Recognition of an acidic site on a helix-turn-helix protein

A carboxylate on a protein surface is well served by water, and a binder that buries it must replace that solvation with charges or hydrogen bonds of its own. This was the problem facing an antibody Fv directed at a helix-turn-helix DNA binding domain protein, at a site where acidic helices lay beside loops carrying a few nonpolar groups. Nothing was measured in the laboratory: every structure and effect described here came from computational prediction.

Target sequence: MSTPAQYRKKPVVVEALQWTGDNAEDLAEWATMPCHGAIPGSELICFMSMDDDEIFDTVESMRYDEFRAVGATAALWVNANQSWLPIKDGEWVVKDRLGFYPVEDGVFAETYEPVP

Starting Fv: VH: DVQLQESGPSLVKPSQTLSLTCSVTGDSIRGKFWSWIRKFPGNRLEYMGYVFTAGNTFYNPSLKSRISITRDTSKNQYYLDLNSVTTEDTATYYCANNALRYWGQGTLVTVSA VL: DIVLTQSPATLSVTPGNSVSLSCRASQSVGSGLHWYQQKSHESPRLLIKAASNLESGIPSRFSGSGSGTDFTLSINSVETEDFGMYFCQQAFDLSKTFGGGTKLEIK

The two are predicted to dock like this:
């Protein structure tokens, strides 16, 4: 018979940057990861504002309409999902060893603290 | 309404450094890849490379030891430096965005003694 | 290195007729092949992205096809404004090699 046991999660220090609606260039330059494929030395830009001229090529036109419909102001490549996800002003972009993922501002405030 | 414009000398002597500026208006150059392309007499086009940040550049292997592409975000400009030029570097030089969708008007640089 | 061979080098056509321009890659580039038009004293203009995707603002008489090593740009009912140079460009690797071009001229 297997029964649950108690564990404590190990603390992890991560980098994070808040999407403010005005700092797309900072996020785009920070949120990059190695391109997996035949193009050596290239990097994938993992963050793009929905106002960027290249957004249609980045998320495809059909996904663009979906993102606009849910009120997205930017798109984030989440490597764990192998897809672009919509994000809104105020959400946080967190970097871990697998890539980038979004965290809502309220959740970020409850679960993360600055490192002294 | 993004616009690119090349500027720099139209005549460079052999063995000197060819230096060009691309001025970008209508958007910030931060967070994007920016390219240089040249067109030789006889209509042959060559992709020269790109800059994204100081530590993230690509240079065509045929030019690798001679080429440098840099940027200045405070001026919203990026630059081409091509060292040790010869008459074979005579071409029209274009700046362009990463997708090669938006191009400058081009500037002819002649390398001649 | 990926070499792109365009043929023919020059193509003479009477306006109203249709033409096809060929681009052949020395190795597979998948669908990573773009087409550009360049008229005299102008910068290159992107026509077709990723083998077959027509750019916004490009007339529907332009179309692209192919994958791997063999690619075709077709112009249905050529207009006088279409005369000029046409280049293919591979976007499979960072070298972004261009083809040698095809000159489309009035017959």
């Amino acid at each position: 018979m297997s029964t649950p046991a108690q564990y404590r999660k190990k603390p992890v220090v991560v980098e994070a940057l808040q999407w403010t609606g005005d700092n797309a260039e900072d996020l785009a330059e920070w949120a990059t990861m190695p391109c997996h494929g035949a193009i050596p030395g290239s990097e994938l830009i993992c963050f793009m504002s929905m106002d960027d001229d290249e957004i249609f090529d980045t998320v495809e036109s059909m996904r663009y309409d979906e993102f606009r419909a849910v009120g997205a102001t930017a798109a984030l490549w989440v490597n764990a999902n192998q897809s672009w996800l919509p994000i809104k002003d105020g959400e946080w972009v967190v970097k871990d060893r697998l890539g980038f993922y979004p965290v809502e501002d309220g959740v970020f405030a409850e679960t993360y603290e600055p490192v002294p | 309404d993004v616009q690119l414009q090349e500027s720099g000398p139209s005549l460079v002597k052999p063995s000197q450094t060819l230096s060009l500026t691309c001025s970008v208006t209508g958007d910030s150059i931060r967070g994007k890849f920016w390219s240089w392309i040249r067109k030789f007499p006889g209509n042959r086009l060559e992709y020269m490379g790109y800059v994204f940040t100081a530590g993230n550049t690509f240079y065509n292997p045929s030019l690798k030891s001679r080429i440098s592409i840099t940027r200045d975000t405070s001026k919203n400009q990026y630059y081409l430096d091509l060292n040790s030029v010869t008459t074979e570097d005579t071409a029209t030089y274009y700046c362009a965005n990463n997708a090669l969708r938006y191009w400058g008007q081009g500037t002819l640089v002649t390398v001649s003694a | 290195d990926i070499v792109l061979t365009q043929s023919p080098a020059t193509l003479s056509v009477t306006p109203g007729n249709s033409v096809s321009l060929s681009c052949r890659a020395s190795q597979s580039v998948g669908s990573g092949l773009h087409w550009y038009q360049q008229k005299s004293h102008e910068s290159p203009r992107l026509l077709i992205k990723a083998a077959s995707n027509l750019e916004s603002g490009i007339p529907s008489r332009f179309s692209g096809s192919g994958s791997g090593t063999d690619f075709t740009l077709s112009i249905n009912s050529v207009e006088t404004e279409d005369f000029g140079m046409y280049f293919c460009q591979q976007a499979f690797d960072l070298s972004k090699t261009f083809g040698g071009g095809t000159k489309l001229e009035i017959k």

Residues are numbered sequentially along each chain. Antibody residues carry the prefix VH or VL, and all others belong to the target.

In the starting model, VH R30 and VH R71 paired with the helical residue E29, VH F33 and VH F52 rested on the loop residue I45, and VH R101 and VL K49 formed salt bridges with D57. Each step was made on the best design so far and compared with it.

With VH R30N in CDR-H1 and VL K49Y in the framework, predicted affinity fell sharply. The arginine had paired with D26 and E29, and the lysine with D57. The variant could not be placed reliably, plausibly because both replacements removed a positive charge facing carboxylates.

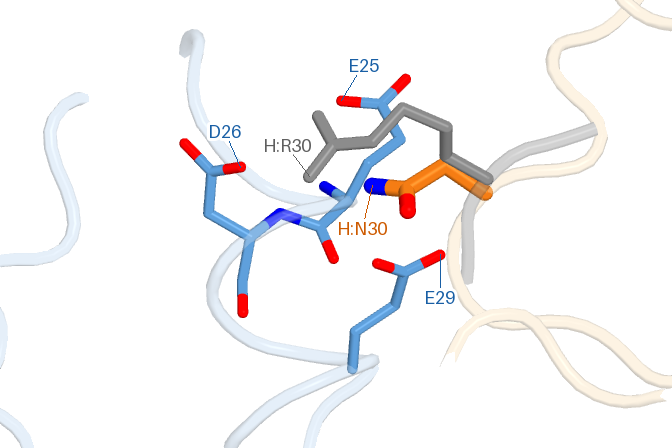
VH R30N laid onto the starting pose near E25, D26 and E29, with the old side chain gray, the new one orange and target residues blue. Only one of the repeated predictions is pictured each time, with dashes for its possible hydrogen bonds; the discussion ignores those that don't recur across predictions.

The next variant joined VH R30N to VH A99H in CDR-H3; its computed affinity decreased greatly. The alanine had only grazed E54, and again no dependable pose emerged. The shared loss of VH R30 made it the likely cause in both steps, though it was never changed alone.

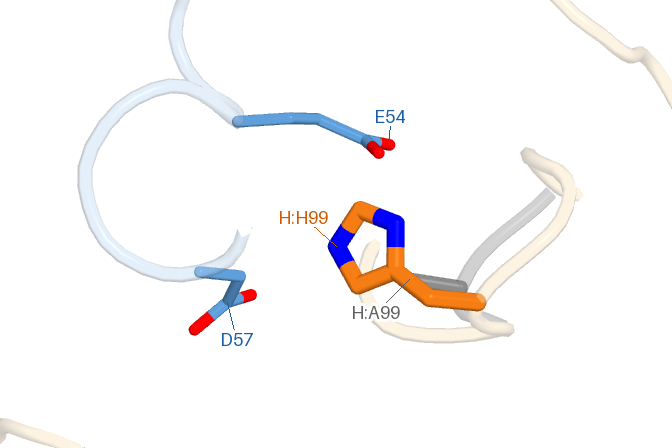
VH A99H laid onto the starting pose near E54 and D57.

Introduced alone, VH G31S in CDR-H1 was a setback for predicted binding. The glycine backbone had hydrogen bonded to E29, whereas the serine variant had no well-defined pose. So close an approach may leave little room for a side chain.

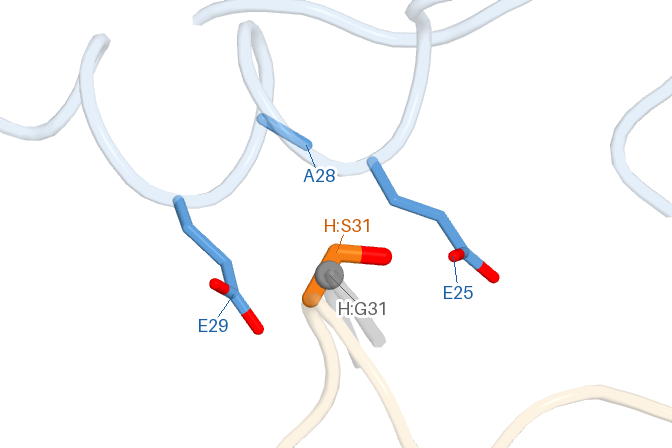
VH G31S near E25, A28 and E29.

Modelled affinity after VH F52I and VH N56D, both in CDR-H2, stood below that of the best design so far. The ring had lain against E29, T32 and I45, and the asparagine had hydrogen bonded to E43. The new pose was uncertain, but either a smaller nonpolar surface or an acid facing another acid could have been responsible.

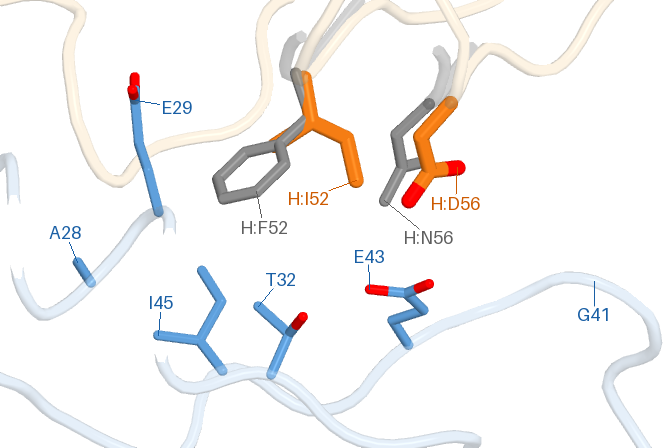
VH F52I and VH N56D laid onto the starting pose near E29, T32, E43 and I45.

With VH G31N, expected affinity dropped steeply. As with serine, no trustworthy complex replaced the one in which glycine met E29, strengthening the inference that this position needed to stay small.

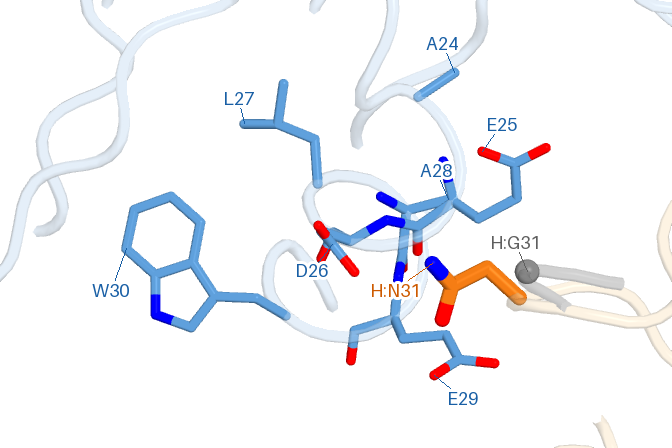
VH G31N laid onto the starting pose near E25, A28 and E29.

For the variant carrying VH Y102R in CDR-H3 and VL S31N in CDR-L1, predicted affinity increased greatly. Where tyrosine had merely brushed D53, arginine formed a salt bridge, and the asparagine gained a hydrogen bond to S61. The Fv shifted, letting VH N97 bond to D53 while VH K32 lost its pairing with D52. The added charge suited the acidic loop, although the two contributions could not be separated. Both changes were kept.

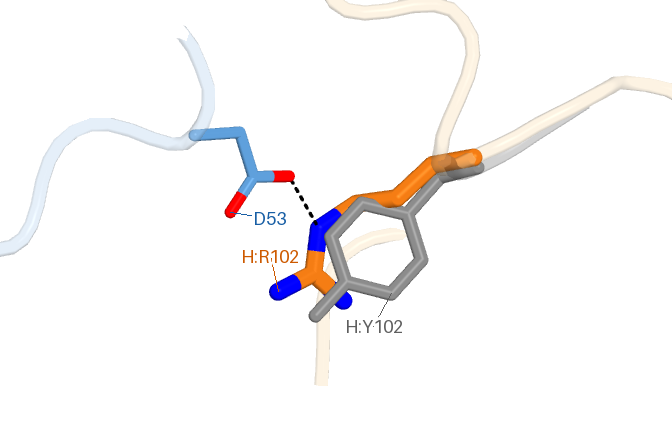
VH Y102R beside D53, with the earlier binder laid onto the new pose.

Introduced together, VH S28I in CDR-H1 and VH F52G were a major setback for modelled binding. The serine had made only marginal contact with E25, but the ring had covered A28, E29 and I45. Its removal seemed the likelier cause, although the variant gave no reliable pose to inspect.

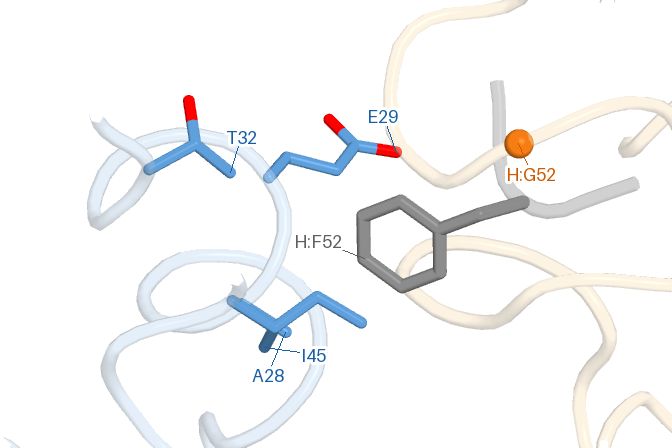
VH F52G near A28, E29, T32 and I45.

Computed affinity after VL H34R in CDR-L1 stood far below that of the best design so far. Histidine had hydrogen bonded to D57, whereas arginine found no lasting partner, and VH F33, VH F52 and VH A99 all lost some packing. The longer side chain perhaps did not fit; positive charge alone was evidently insufficient.

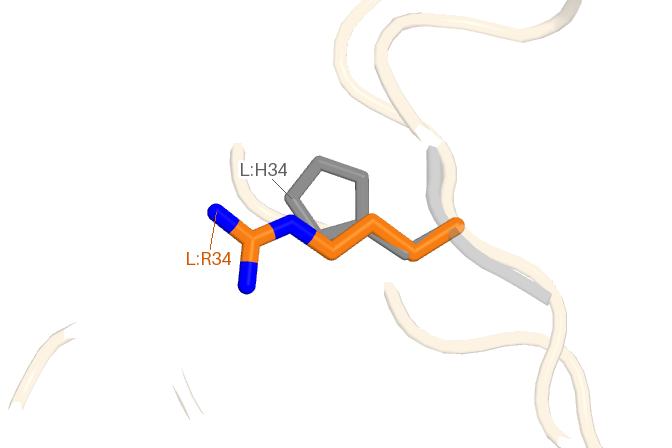
VL H34R, with the earlier binder laid onto the new pose and no target residue near enough to be drawn.

With VH N98R in CDR-H3 and VL F92V in CDR-L3, predicted affinity rose. A neutral hydrogen bond from the asparagine to E54 became a salt bridge, and the backbone of VH A99 also bonded to E54, although VL N31 let go of S61. Neither residue at VL 92 held the target steadily, so the ion pair was the more evident explanation, though not an isolated one. Both changes were carried forward.

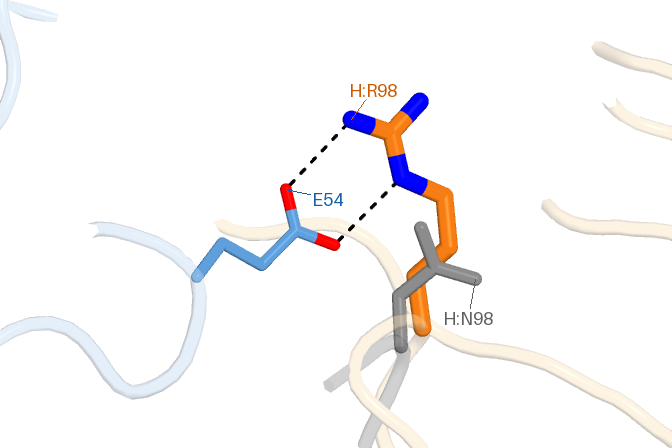
VH N98R beside E54.

The following variant combined VH G31F with VH N56S; its expected affinity decreased markedly. The new ring lay on A28, E29 and T32, but the Fv moved, the glycine's backbone bond disappeared, and VH R30 lost its salt bridge to D26. VH 56 gave up only faint contacts with E43 and I45. Bulk at VH 31 had probably bought packing at the expense of polar interactions.

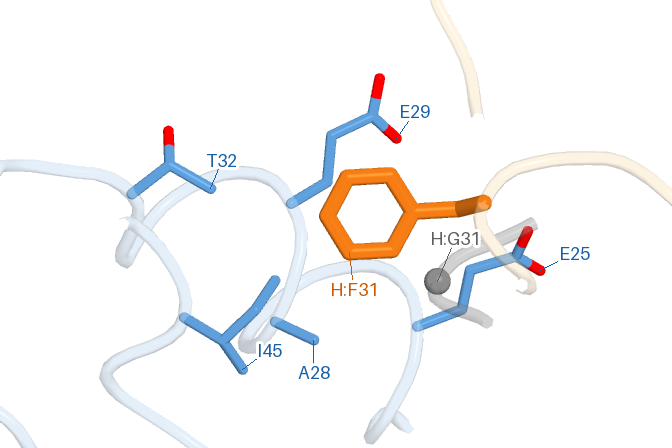
VH G31F near E25, A28, E29 and T32.

Introduced as a pair, VH F33N in CDR-H1 and VH T57Y in CDR-H2 were a severe setback for predicted binding. The tyrosine gained packing and a main-chain hydrogen bond at G41, but asparagine scarcely reached I45, which the phenylalanine had covered. A short polar amide was presumably a poor partner for that aliphatic side chain.

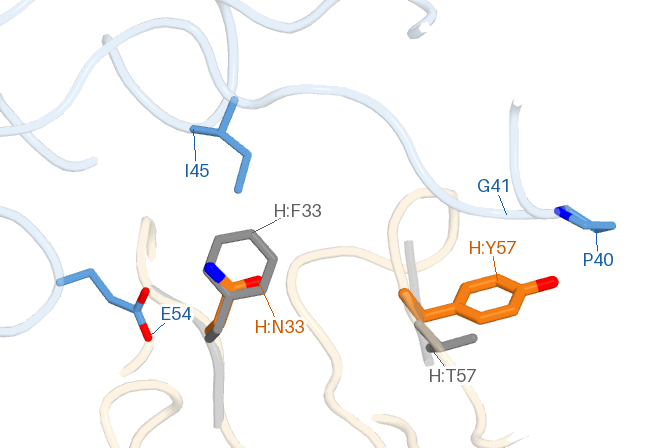
VH F33N and VH T57Y near P40, G41 and I45.

Modelled affinity after VH G31T and VH G55N in CDR-H2 stood below that of the best design so far. The asparagine, like the glycine before it, only skimmed the loop around G41. Threonine packed against E25, A28 and E29, but the backbone bond to E29 was lost, as was the salt bridge from VH R71. Once more, a side chain at VH 31 appeared to disturb its neighbours.

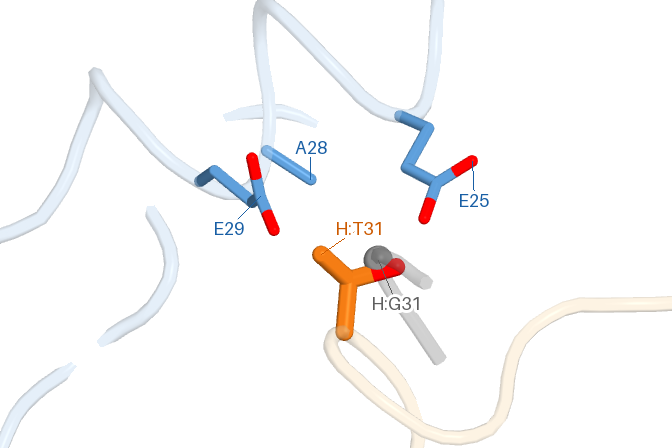
VH G31T near E25, A28 and E29.

With VH S28A and VH R102N, computed affinity fell sharply. The alanine surrendered only a slight touch on E25, whereas the asparagine could not keep the arginine's salt bridge to D53, and VH R101 lost its packing there too. This supported a role for charge at VH 102.

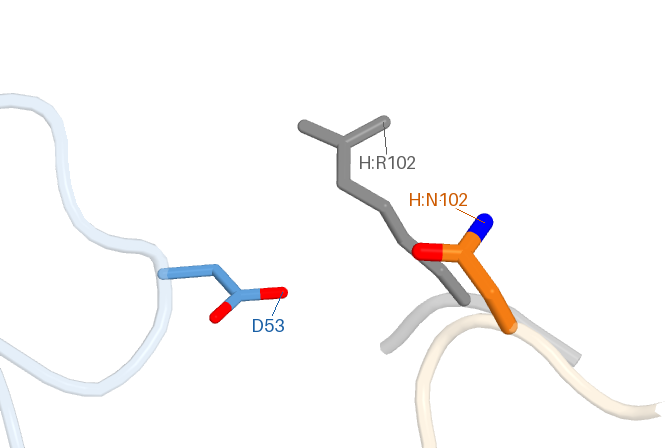
VH R102N beside D53.

For the variant VL A91S in CDR-L3, predicted affinity increased, and the change was kept. Neither side chain made steady contact with the target. Elsewhere, VH R98 gained hydrogen bonds to S42 and the backbone of G41, and VL K49 paired with D57, while VH A99 released E54 and VL H34 released D57. The effect seemed indirect, and the contacts did not reveal how serine produced it.

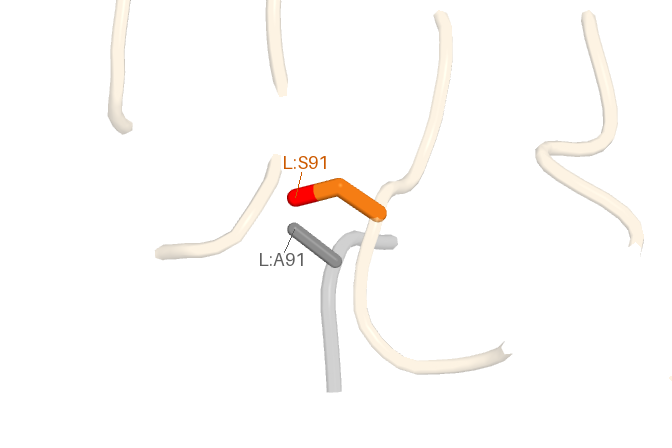
VL A91S, with no target residue near enough to be drawn.

Introduced together, VH K32Y and VH F33V in CDR-H1 were a large setback for expected binding. Tyrosine packed on D52, which the lysine had by then only grazed, but valine fell short of I45. The Fv shifted, and VH R98 lost its bonds to G41 and S42. Valine is nonpolar, so the result suggested that VH 33 needed the reach of a ring as well.

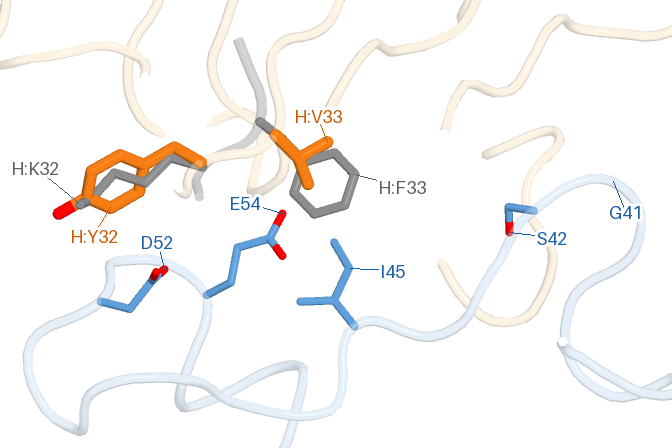
VH K32Y and VH F33V near G41, S42, I45 and D52.

Predicted affinity after VH Y50D in CDR-H2 and VH R102E stood far below that of the best design so far. The tyrosine's hydrogen bond to the G41 backbone and the arginine's salt bridge to D53 both vanished, and neither acid found a partner. Repulsion from the acidic surface probably compounded these losses.

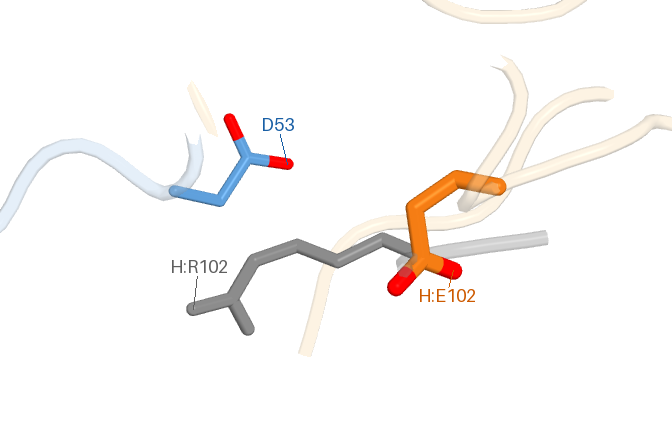
VH R102E near D53.

With VH R98N and VH R101K in CDR-H3, modelled affinity dropped steeply. Asparagine still hydrogen bonded to E54, but lacked the salt bridge and the links to G41 and S42. Lysine kept an ion pair with D53 but lost the bond to its backbone. Both losses suggested the value of the guanidinium group, which can pair with an acid while donating hydrogen bonds elsewhere.

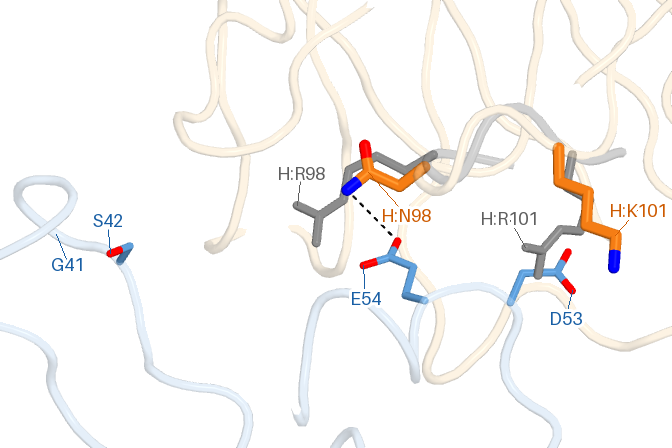
VH R98N and VH R101K near G41, S42, D53 and E54.

The best design overall carried VH N98R and Y102R with VL S31N, A91S and F92V. It was predicted to bind far better than the starting Fv, through a confidently modelled interface.

Final Fv: VH: DVQLQESGPSLVKPSQTLSLTCSVTGDSIRGKFWSWIRKFPGNRLEYMGYVFTAGNTFYNPSLKSRISITRDTSKNQYYLDLNSVTTEDTATYYCANRALRRWGQGTLVTVSA VL: DIVLTQSPATLSVTPGNSVSLSCRASQSVGNGLHWYQQKSHESPRLLIKAASNLESGIPSRFSGSGSGTDFTLSINSVETEDFGMYFCQQSVDLSKTFGGGTKLEIK

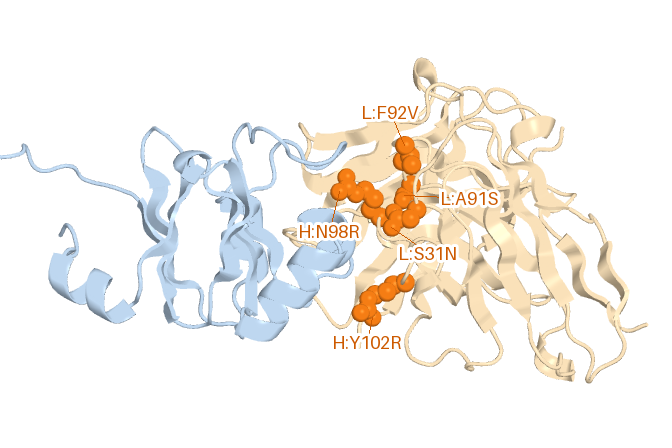
The final complex, with the target pale blue, the Fv pale orange and the side chains that differ from the start as orange spheres.

For this target, the predictions favored positive charges placed directly against carboxylates: VH R30 at D26 and E29, VH R71 at E29, VH R98 at E54, VH R101 and VH R102 at D53, and VL K49 at D57. They favored aromatic rings at VH 33 and VH 52 to cover I45, and glycine at VH 31 for a close backbone approach to E29. The loop from P40 to S42 was met by hydrogen bonds from VH Y50 and VH R98 and by packing from VL L94, with a small serine preferred at VL 91. They disfavored any side chain tried at VH 31, smaller replacements for the rings, new acids facing the site, and arginine at VL 34, where it found no partner. Since most changes came in pairs, the evidence for individual residues was firmest at VH 31, VL 34 and VL 91.